# Mutating a nanobody against a NIPSNAP protein

The target was a NIPSNAP protein from Pseudomonadota, or possibly one domain of it.

Target sequence: MYVERCTYHCLPDRLPALLDRFRNDTLRLFEKHDFRPLGFFVTEFGQNRPELVYLLAWDSLDQRMAAWQAFRADPEWTVARKKSEEDGFLVDAMSNDILIPTDFSPIR

Starting nanobody (VHH), numbered sequentially along the chain: QVQLVESGGGLVQPRGSLRLSCAASGFTRFINKISWYRQAPGKEREMVSTIGMLAGTTNYSDSVKGRFTISRDNAKNTVYLHMNSLKPEDTAVYYCNARTFSENPWGQGTQVTVSS

In silico complex, binder last:
Amino acid sequence: MYVERCTYHCLPDRLPALLDRFRNDTLRLFEKHDFRPLGFFVTEFGQNRPELVYLLAWDSLDQRMAAWQAFRADPEWTVARKKSEEDGFLVDAMSNDILIPTDFSPIR
Amino acid sequence: QVQLVESGGGLVQPRGSLRLSCAASGFTRFINKISWYRQAPGKEREMVSTIGMLAGTTNYSDSVKGRFTISRDNAKNTVYLHMNSLKPEDTAVYYCNARTFSENPWGQGTQVTVSS
Repeated sequence: MYVERCTYHCLPDRLPALLDRFRNDTLRLFEKHDFRPLGFFVTEFGQNRPELVYLLAWDSLDQRMAAWQAFRADPEWTVARKKSEEDGFLVDAMSNDILIPTDFSPIR
Repeated sequence: QVQLVESGGGLVQPRGSLRLSCAASGFTRFINKISWYRQAPGKEREMVSTIGMLAGTTNYSDSVKGRFTISRDNAKNTVYLHMNSLKPEDTAVYYCNARTFSENPWGQGTQVTVSS
């Protein structure tokens, strides 16, 4: 199993809008495209606030690639992203890290 | 682990209705999706309906769309399949399946028989 850590560094005052896009659109689209989220977090303390971090489980990197490709190509996603950014961009920087659980991890 | 127990199957007349239940136990908060499948004698197991546990997204096979409704009761960790306008072709063993972050457990199945 792989775990993908997705990190979105939000522009100032834009975190509520980013979270609303997740609530209203992204979570449904994750379900539609068989994404398996492990959790969604905002950074409470840290230099990169405001920030959203979420974790995704994958069986393989090929599965991950196919799922993200289908998600990005979905017209519903294109509409949702455009709508959420009518008043400007939400995210300044993003990163994706592929993690492998240790054998002592409860999630493995 | 997640365990699934189906119930609610039985013998029913054509155009009748049944409600199947899929009760989940164990680490249920990591269930991403619960699905109903069915298998008639001599046929391959086929998807009937799915429900996402995060946003409640539902899906139905063409053969049941408009007649079956999937729903969930998160307080009871239970998913229901409401089957209406039943036909003899709906006769099968109905299985519940869960997708977690790491597993795909199946229930033992419940028999639905629609008399001709």

Nothing was measured: every structure and every effect on binding came from a model.

## Step 1: G52N, T57I, F101D

In the binder's CDR2, Gly52 grazed target Glu31 and Thr57 hydrogen-bonded to it. In CDR3, Phe101 lay against target Met1, Leu38 and Ile107, with its backbone bonded to Arg36. My read on the predictions was a large loss in affinity, so the starting design remained the baseline. The variant could not be placed reliably. A charge on that hydrophobic patch was a plausible cause, though no mutation was isolated.

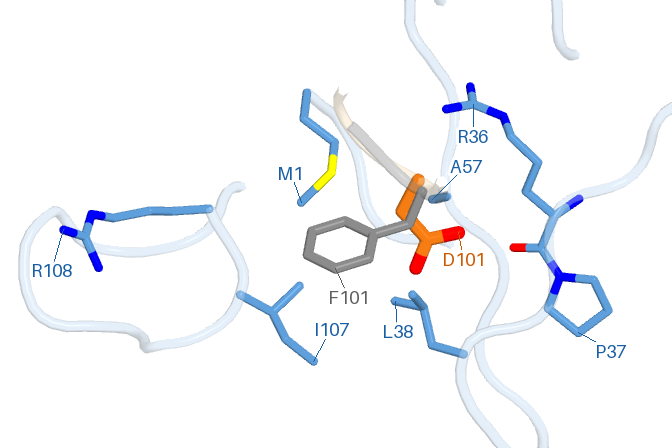
F101D laid onto the earlier pose near target Met1, Leu38 and Ile107, with the old side chain gray, the new one orange and the target blue. The close-ups each come from a single predicted structure, whose polar contacts are dashed; the discussion ignores those that don't recur across predictions.

## Step 2: R29P, N32H, T57V

In the binder's CDR1, Arg29 had no lasting target contact and Asn32 rested on target Arg36, while Thr57 in CDR2 bonded to Glu31. It seemed that these mutations left predicted affinity about where it was, and they were not kept. Pro29 stayed clear, and His32 added a hydrogen bond to the backbone of target Pro37. Val57 met target Arg28 and Glu31 and retained its backbone bond, suggesting that threonine's hydroxyl was dispensable.

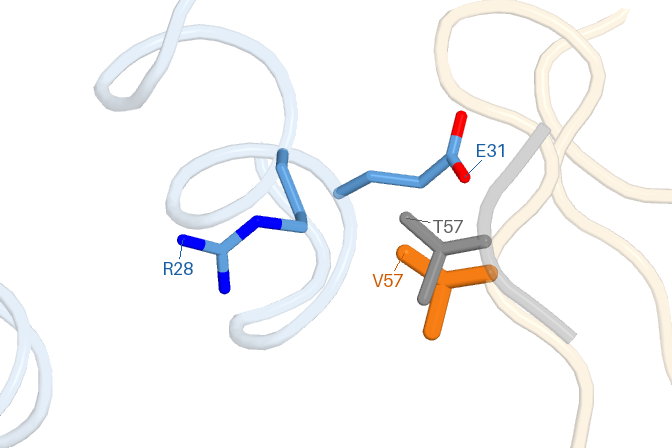
T57V beside target Arg28 and Glu31.

## Step 3: R99K

Binder Arg99, in CDR3, formed a salt bridge with target Asp59 while pressing against the like-charged Arg36. Against the baseline, R99K was predicted to make a poorer binder and was dropped. Lys99 still touched Arg36 but lost the bridge, while binder Thr100 gained a backbone bond to Arg36. Lysine may have kept the cost of a positive charge there without any compensating partner.

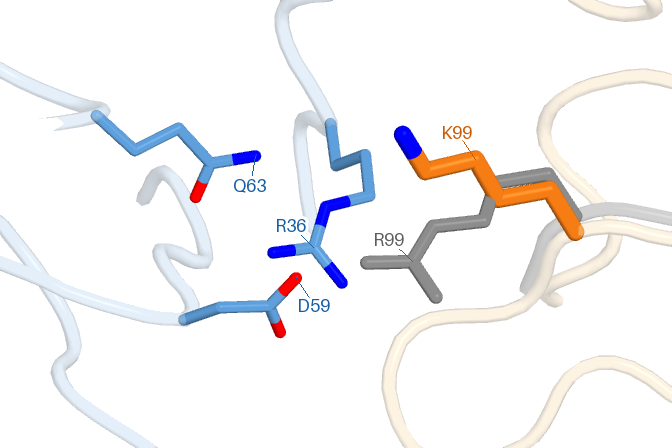
R99K with target Arg36, Asp59 and Gln63.

## Step 4: T57N

Binder Thr57 held the helical target residue Glu31 through both side chain and backbone. With T57N, computed binding was essentially flat, and the baseline stood. Asn57 kept the backbone bond and the contact with Glu31, while its side chain bonded to the backbone of target Arg28. One polar interaction had apparently been traded for another of similar worth.

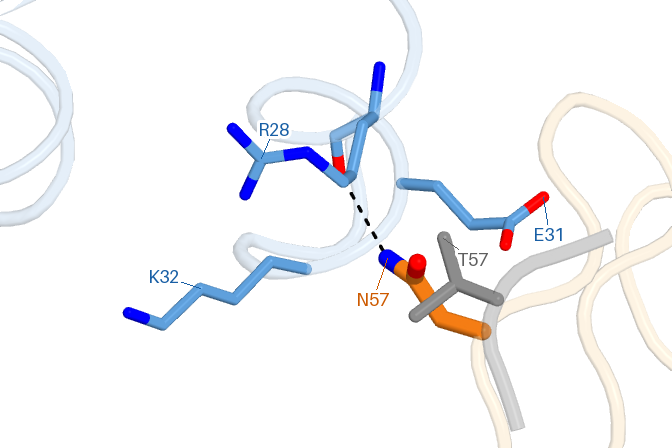
T57N with target Arg28, Glu31 and Lys32.

## Step 5: M53L, G56Y, F101T

In the binder's CDR2, Met53 brushed target Glu31 and the Gly56 backbone bonded to it. Phe101 covered target Met1, Leu38 and Ile107. Predicted affinity fell steeply, and the variant was discarded without a dependable pose. Threonine may have left the hydrophobic patch uncovered, or tyrosine may have crowded the loop around Glu31.

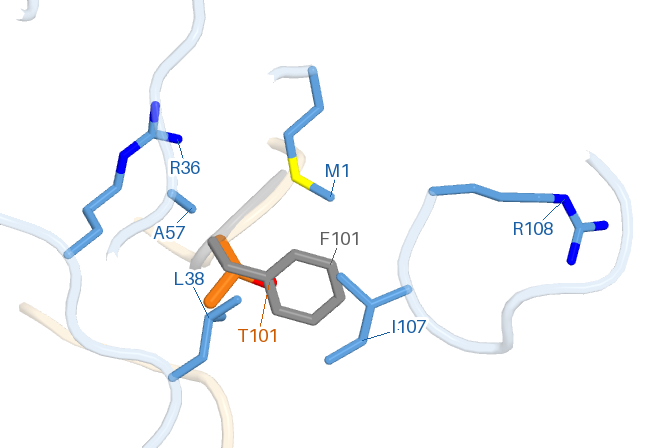
F101T near target Met1, Leu38 and Ile107.

## Step 6: L54A, S102D

Binder Leu54, in CDR2, nestled against target Leu27, Glu31 and Phe40, whereas Ser102 in CDR3 only skimmed Arg36. The pair was notable for severely impairing modelled binding, and was rejected. Ala54 retained just its backbone bond to Glu31, Asp102 remained marginal, and binder Thr57 picked up contact with target Arg28. Lost nonpolar packing at 54 was the likelier cause, although the new charge could have contributed.

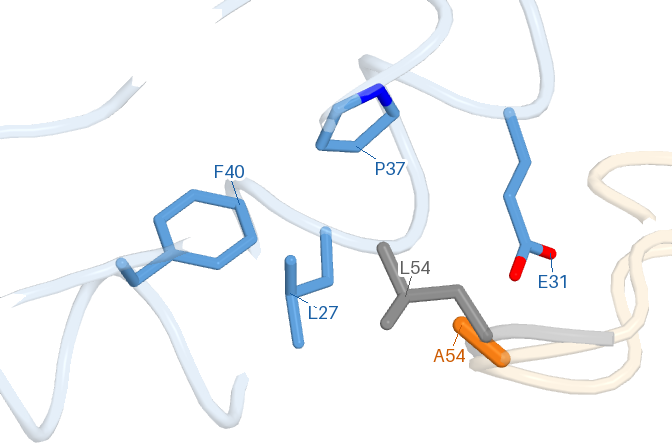
L54A with target Leu27, Glu31, Pro37 and Phe40.

## Step 7: F30D, N32S, L54N

Binder Phe30, in CDR1, lightly touched target Leu38, Asn32 leaned on Arg36, and Leu54 sat against Leu27, Glu31 and Phe40. I read the prediction as a heavy loss in affinity, leaving the baseline unchanged. No trustworthy pose emerged. Two hydrophobic side chains had become polar, which probably suited the target's leucines poorly, but the blame could not be divided.

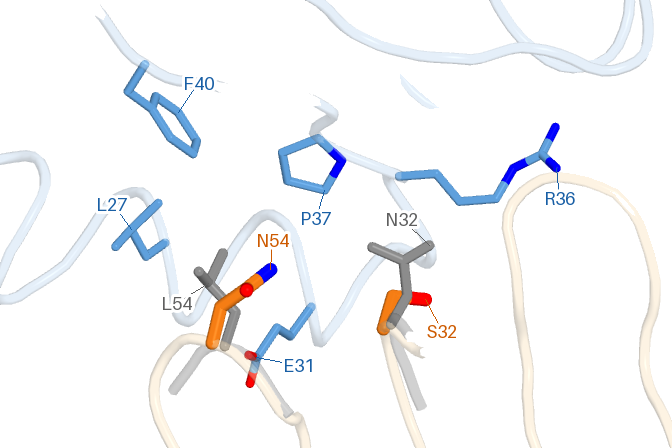
L54N and N32S with target Leu27, Glu31, Arg36, Pro37 and Phe40.

## Step 8: M53R

Binder Met53 made only glancing contact with target Glu31. M53R appeared to leave predicted affinity lower and was set aside. Arg53 bonded to Glu31 through its backbone but formed no salt bridge, and the neighboring Leu54 lost its packing against target Leu27 and Glu31. The arginine may have shifted CDR2 enough to loosen that contact.

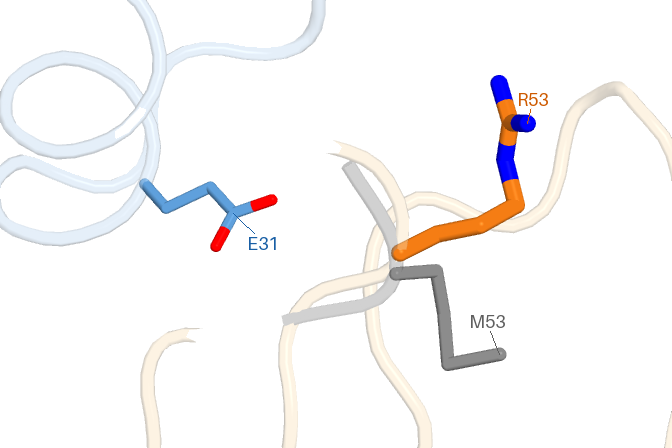
M53R beside target Glu31.

## Step 9: G56A, R99S

The backbone of binder Gly56 bonded to target Glu31, and Arg99 paired with target Asp59 next to Arg36. Relative to the baseline, the binder was predicted to be about unchanged, so neither mutation was carried forward. Ala56 only grazed Glu31, and Ser99 had no persistent contact. Losing the salt bridge was perhaps offset by relieving repulsion from Arg36, a relief that lysine had not offered.

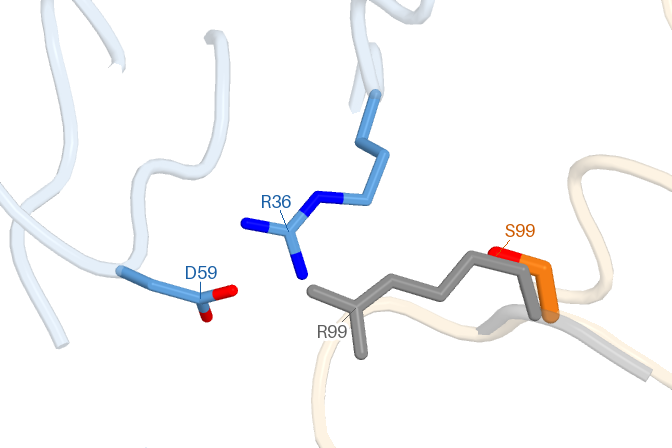
R99S with target Arg36 and Asp59.

## Step 10: N32L, L54F, R99Y

Binder Asn32 and Arg99 both met target Arg36, with Arg99 also reaching Asp59, while Leu54 contacted Leu27, Glu31 and Phe40. With these three mutations, computed binding was far below the baseline, which stayed in place. The model found no convincing arrangement, so there were no contacts to show which change was responsible.

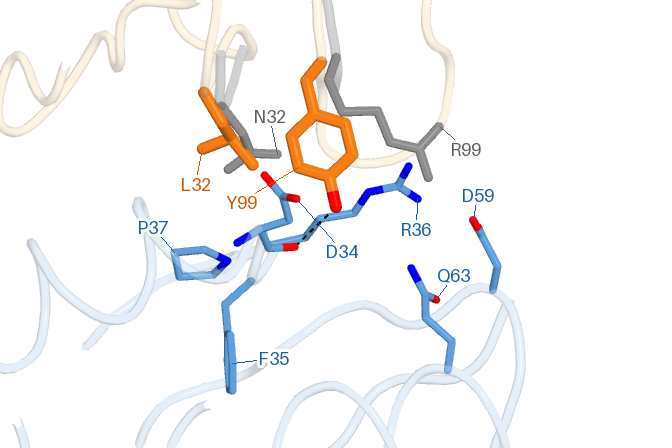
R99Y and N32L with target Asp34, Arg36, Pro37, Asp59 and Gln63.

## Step 11: L54Y, T57I

Binder Leu54 and Thr57 both engaged target Glu31, and Leu54 also touched Leu27 and Phe40. Predicted affinity went up, and this variant became the baseline. Tyr54 lay on Leu27 and hydrogen-bonded to the backbone of target Arg23, while Ile57 rested against Glu31 and Lys32. Both kept their backbone bonds to Glu31, and binder Thr100 gained one to Arg36. Tyrosine plausibly combined packing with a polar anchor, and isoleucine could cover the aliphatic stems of the charged residues, but their shares were not separated.

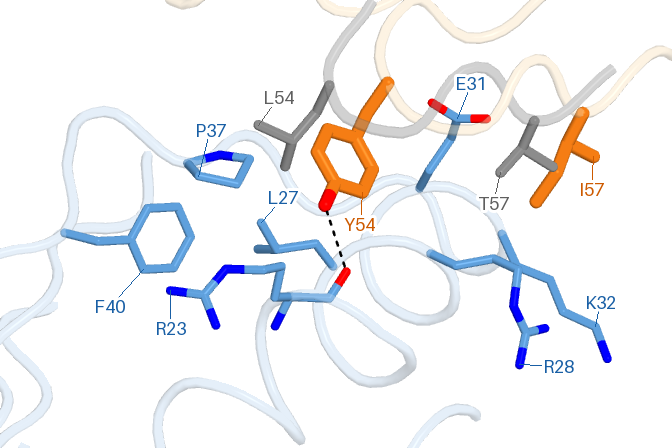
L54Y and T57I with target Arg23, Leu27, Glu31 and Lys32.

## Step 12: F30V, A55Y, R99E

Binder Phe30 skimmed target Leu38, Ala55 in CDR2 sat against Arg28 with its backbone bonded to Glu31, and Arg99 bridged to Asp59. This set stood out for sharply weakening predicted binding and was abandoned. Its pose was uncertain. Tyr55 may have been too bulky beside the helix, and Glu99 may have been repelled by target Asp34 and Asp59.

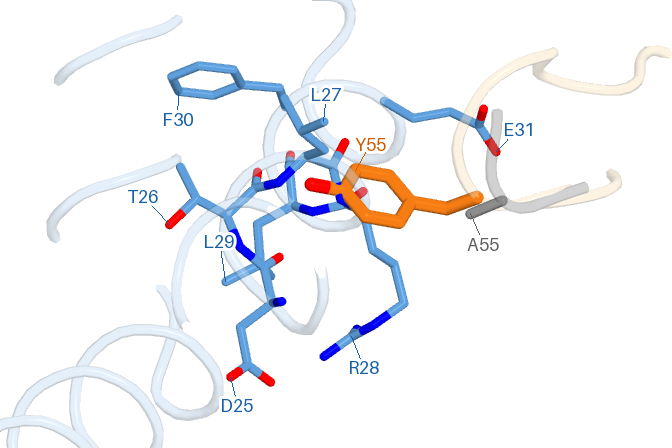
A55Y laid onto the earlier pose near target Leu27, Arg28 and Glu31.

## Step 13: F30T, Y54L, T100V

Binder Phe30 brushed target Leu38, Tyr54 engaged Arg23, Leu27 and Glu31, and the Thr100 backbone in CDR3 bonded to Arg36. My read was a predicted loss in affinity, so the baseline held. Leu54 touched target Leu27, Glu31 and Pro37 but lacked the Arg23 bond, and Thr30 and Val100 made no steady contacts. Binder Ala55 gained contact with Glu31, Arg99 switched from Asp59 to Asp34, and Phe101 left Met1. Either the missing hydroxyl at 54 or the rearranged CDR3 could have been responsible.

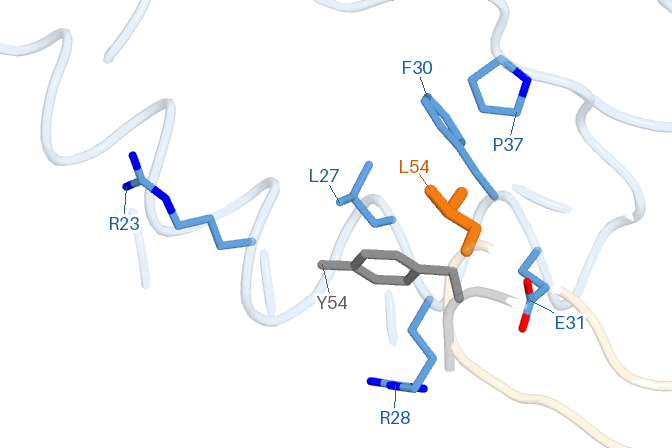
Y54L with target Arg23, Leu27, Glu31 and Pro37.

## Step 14: R99Y

Binder Arg99 still paired with target Asp59 while sitting close to the positive Arg36. On its own, R99Y seemed to leave predicted affinity higher, and it joined the baseline. Tyr99 lay against target Asp34 and Arg36 and hydrogen-bonded to Arg36, Gln63 and the Asp34 backbone. A neutral ring probably removed the repulsion while supplying contacts that serine could not. The loss in step 10 therefore likely arose from the accompanying mutations or their combination with this one.

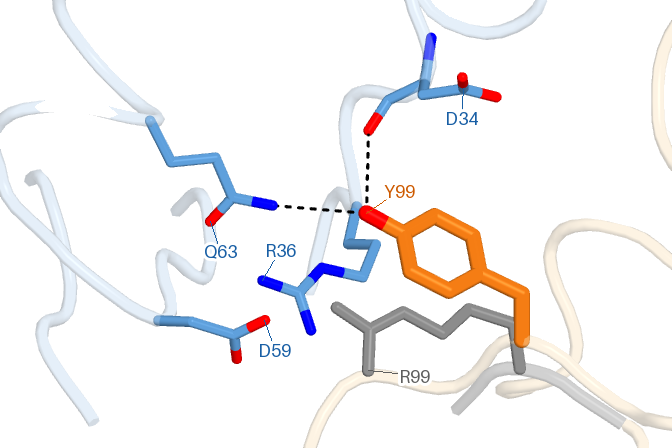
R99Y with target Asp34, Arg36, Asp59 and Gln63.

## Step 15: N32Y, F101A, S102F

Binder Asn32 touched target Arg36, Phe101 covered Met1, Leu38 and Ile107, and Ser102 had no regular partner. Against the baseline, the trio was predicted to make a better binder, and all three were kept. Tyr32 spread over target Arg36 and Pro37 and bonded to the Pro37 backbone, although binder Tyr99 lost its hydrogen bond to Arg36. Ala101 made only faint contacts, while Phe102 took over Met1 and Ile107. The relocated ring may explain why removing Phe101 was tolerated here, but no single mutation could be credited.

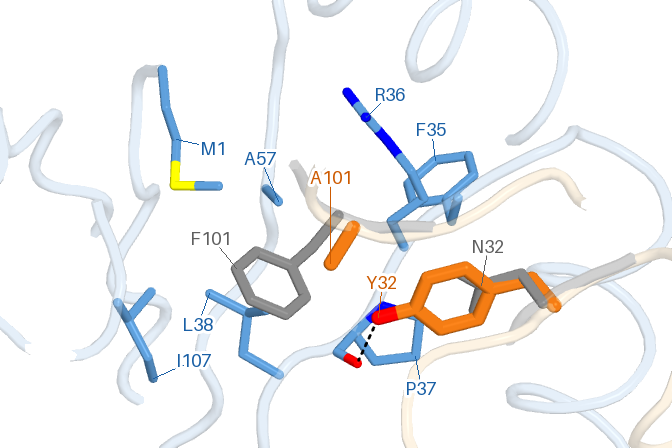
N32Y and F101A with target Met1, Arg36, Pro37, Leu38 and Ile107.

## Step 16: Y54K

Binder Tyr54 rested on target Leu27 and bonded to Glu31 and the Arg23 backbone. With Y54K, modelled binding was down, and tyrosine was retained. Lys54 kept only the backbone bond to Glu31. A flexible, charged side chain apparently could not replace the ring's packing and the hydroxyl's anchor.

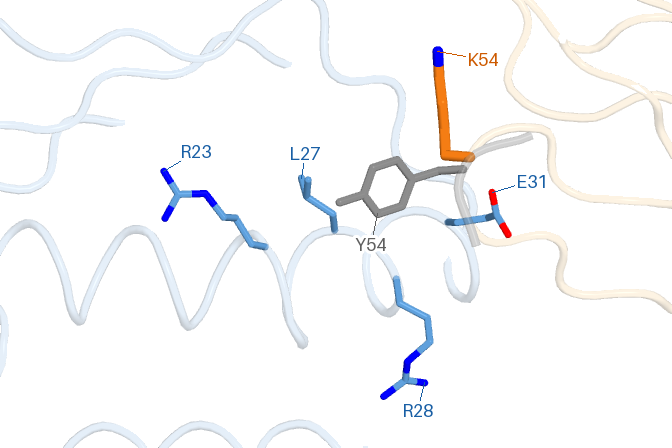
Y54K with target Arg23, Leu27, Arg28 and Glu31.

## Step 17: G52L, A55I, Y99K

Binder Gly52 grazed target Glu31, Ala55 met Arg28 and Glu31, and Tyr99 engaged Asp34 and Arg36. Predicted affinity dropped greatly, no reliable pose was found, and the baseline stood. Larger residues may have crowded CDR2 against the helix, while Lys99 would have returned a positive charge to the vicinity of Arg36.

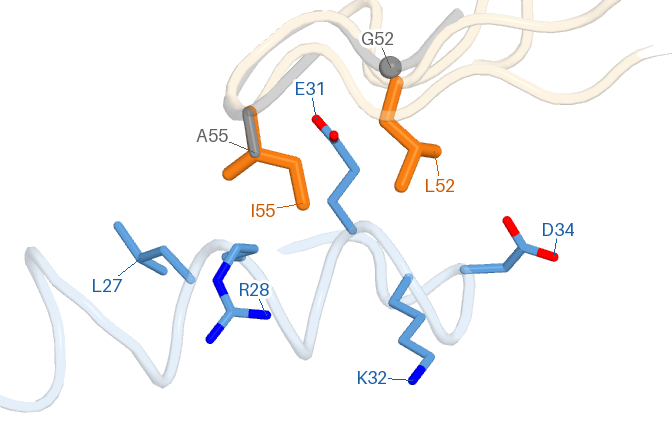
A55I and G52L laid onto the earlier pose near target Arg28, Glu31 and Asp34.

## The best design and what the target wanted

The best design came from step 15 and carried N32Y, L54Y, T57I, R99Y, F101A and S102F. It was predicted to bind far better than the start, with a confidently modelled interface.

Final sequence: QVQLVESGGGLVQPRGSLRLSCAASGFTRFIYKISWYRQAPGKEREMVSTIGMYAGITNYSDSVKGRFTISRDNAKNTVYLHMNSLKPEDTAVYYCNAYTAFENPWGQGTQVTVSS

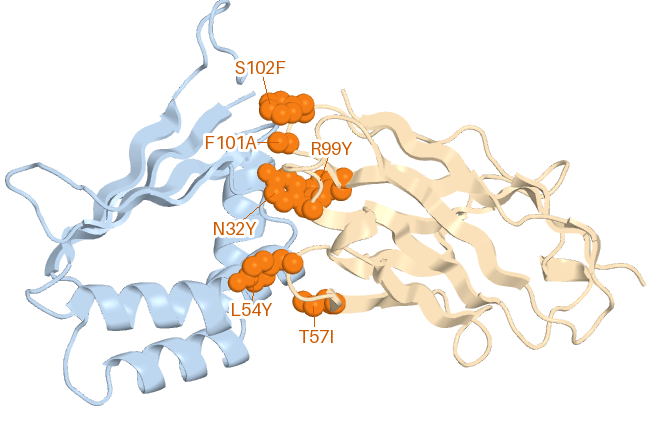
The whole final complex, with the target pale blue, the binder pale orange and side chains that differ from the start as orange spheres.

At the target helix, the predictions favored a CDR2 whose backbone, from binder residues 53 to 57, hydrogen-bonded to Glu31. Binder position 54 did best as tyrosine, covering target Leu27 and reaching the Arg23 backbone. Position 57 accepted several side chains, with isoleucine in the best design.

Around the target's Asp34 to Pro37 loop, the predictions favored neutral aromatics able to hydrogen-bond: tyrosine at binder 99 and, less certainly, at 32. Binder Lys33 kept its salt bridge to target Asp34, and the Thr100 backbone held Arg36. The hydrophobic patch appeared to need a ring at binder 101 or 102 over target Met1 and Ile107, with binder Phe30 covering Leu38 in the final design.

The predictions argued against lysine at binder 54 or 99 and arginine at 53. On weaker evidence from combined mutations, they also disfavored small residues at 54, larger ones at 52 or 55, bulk at 56, and removing Phe101 without another ring to replace it.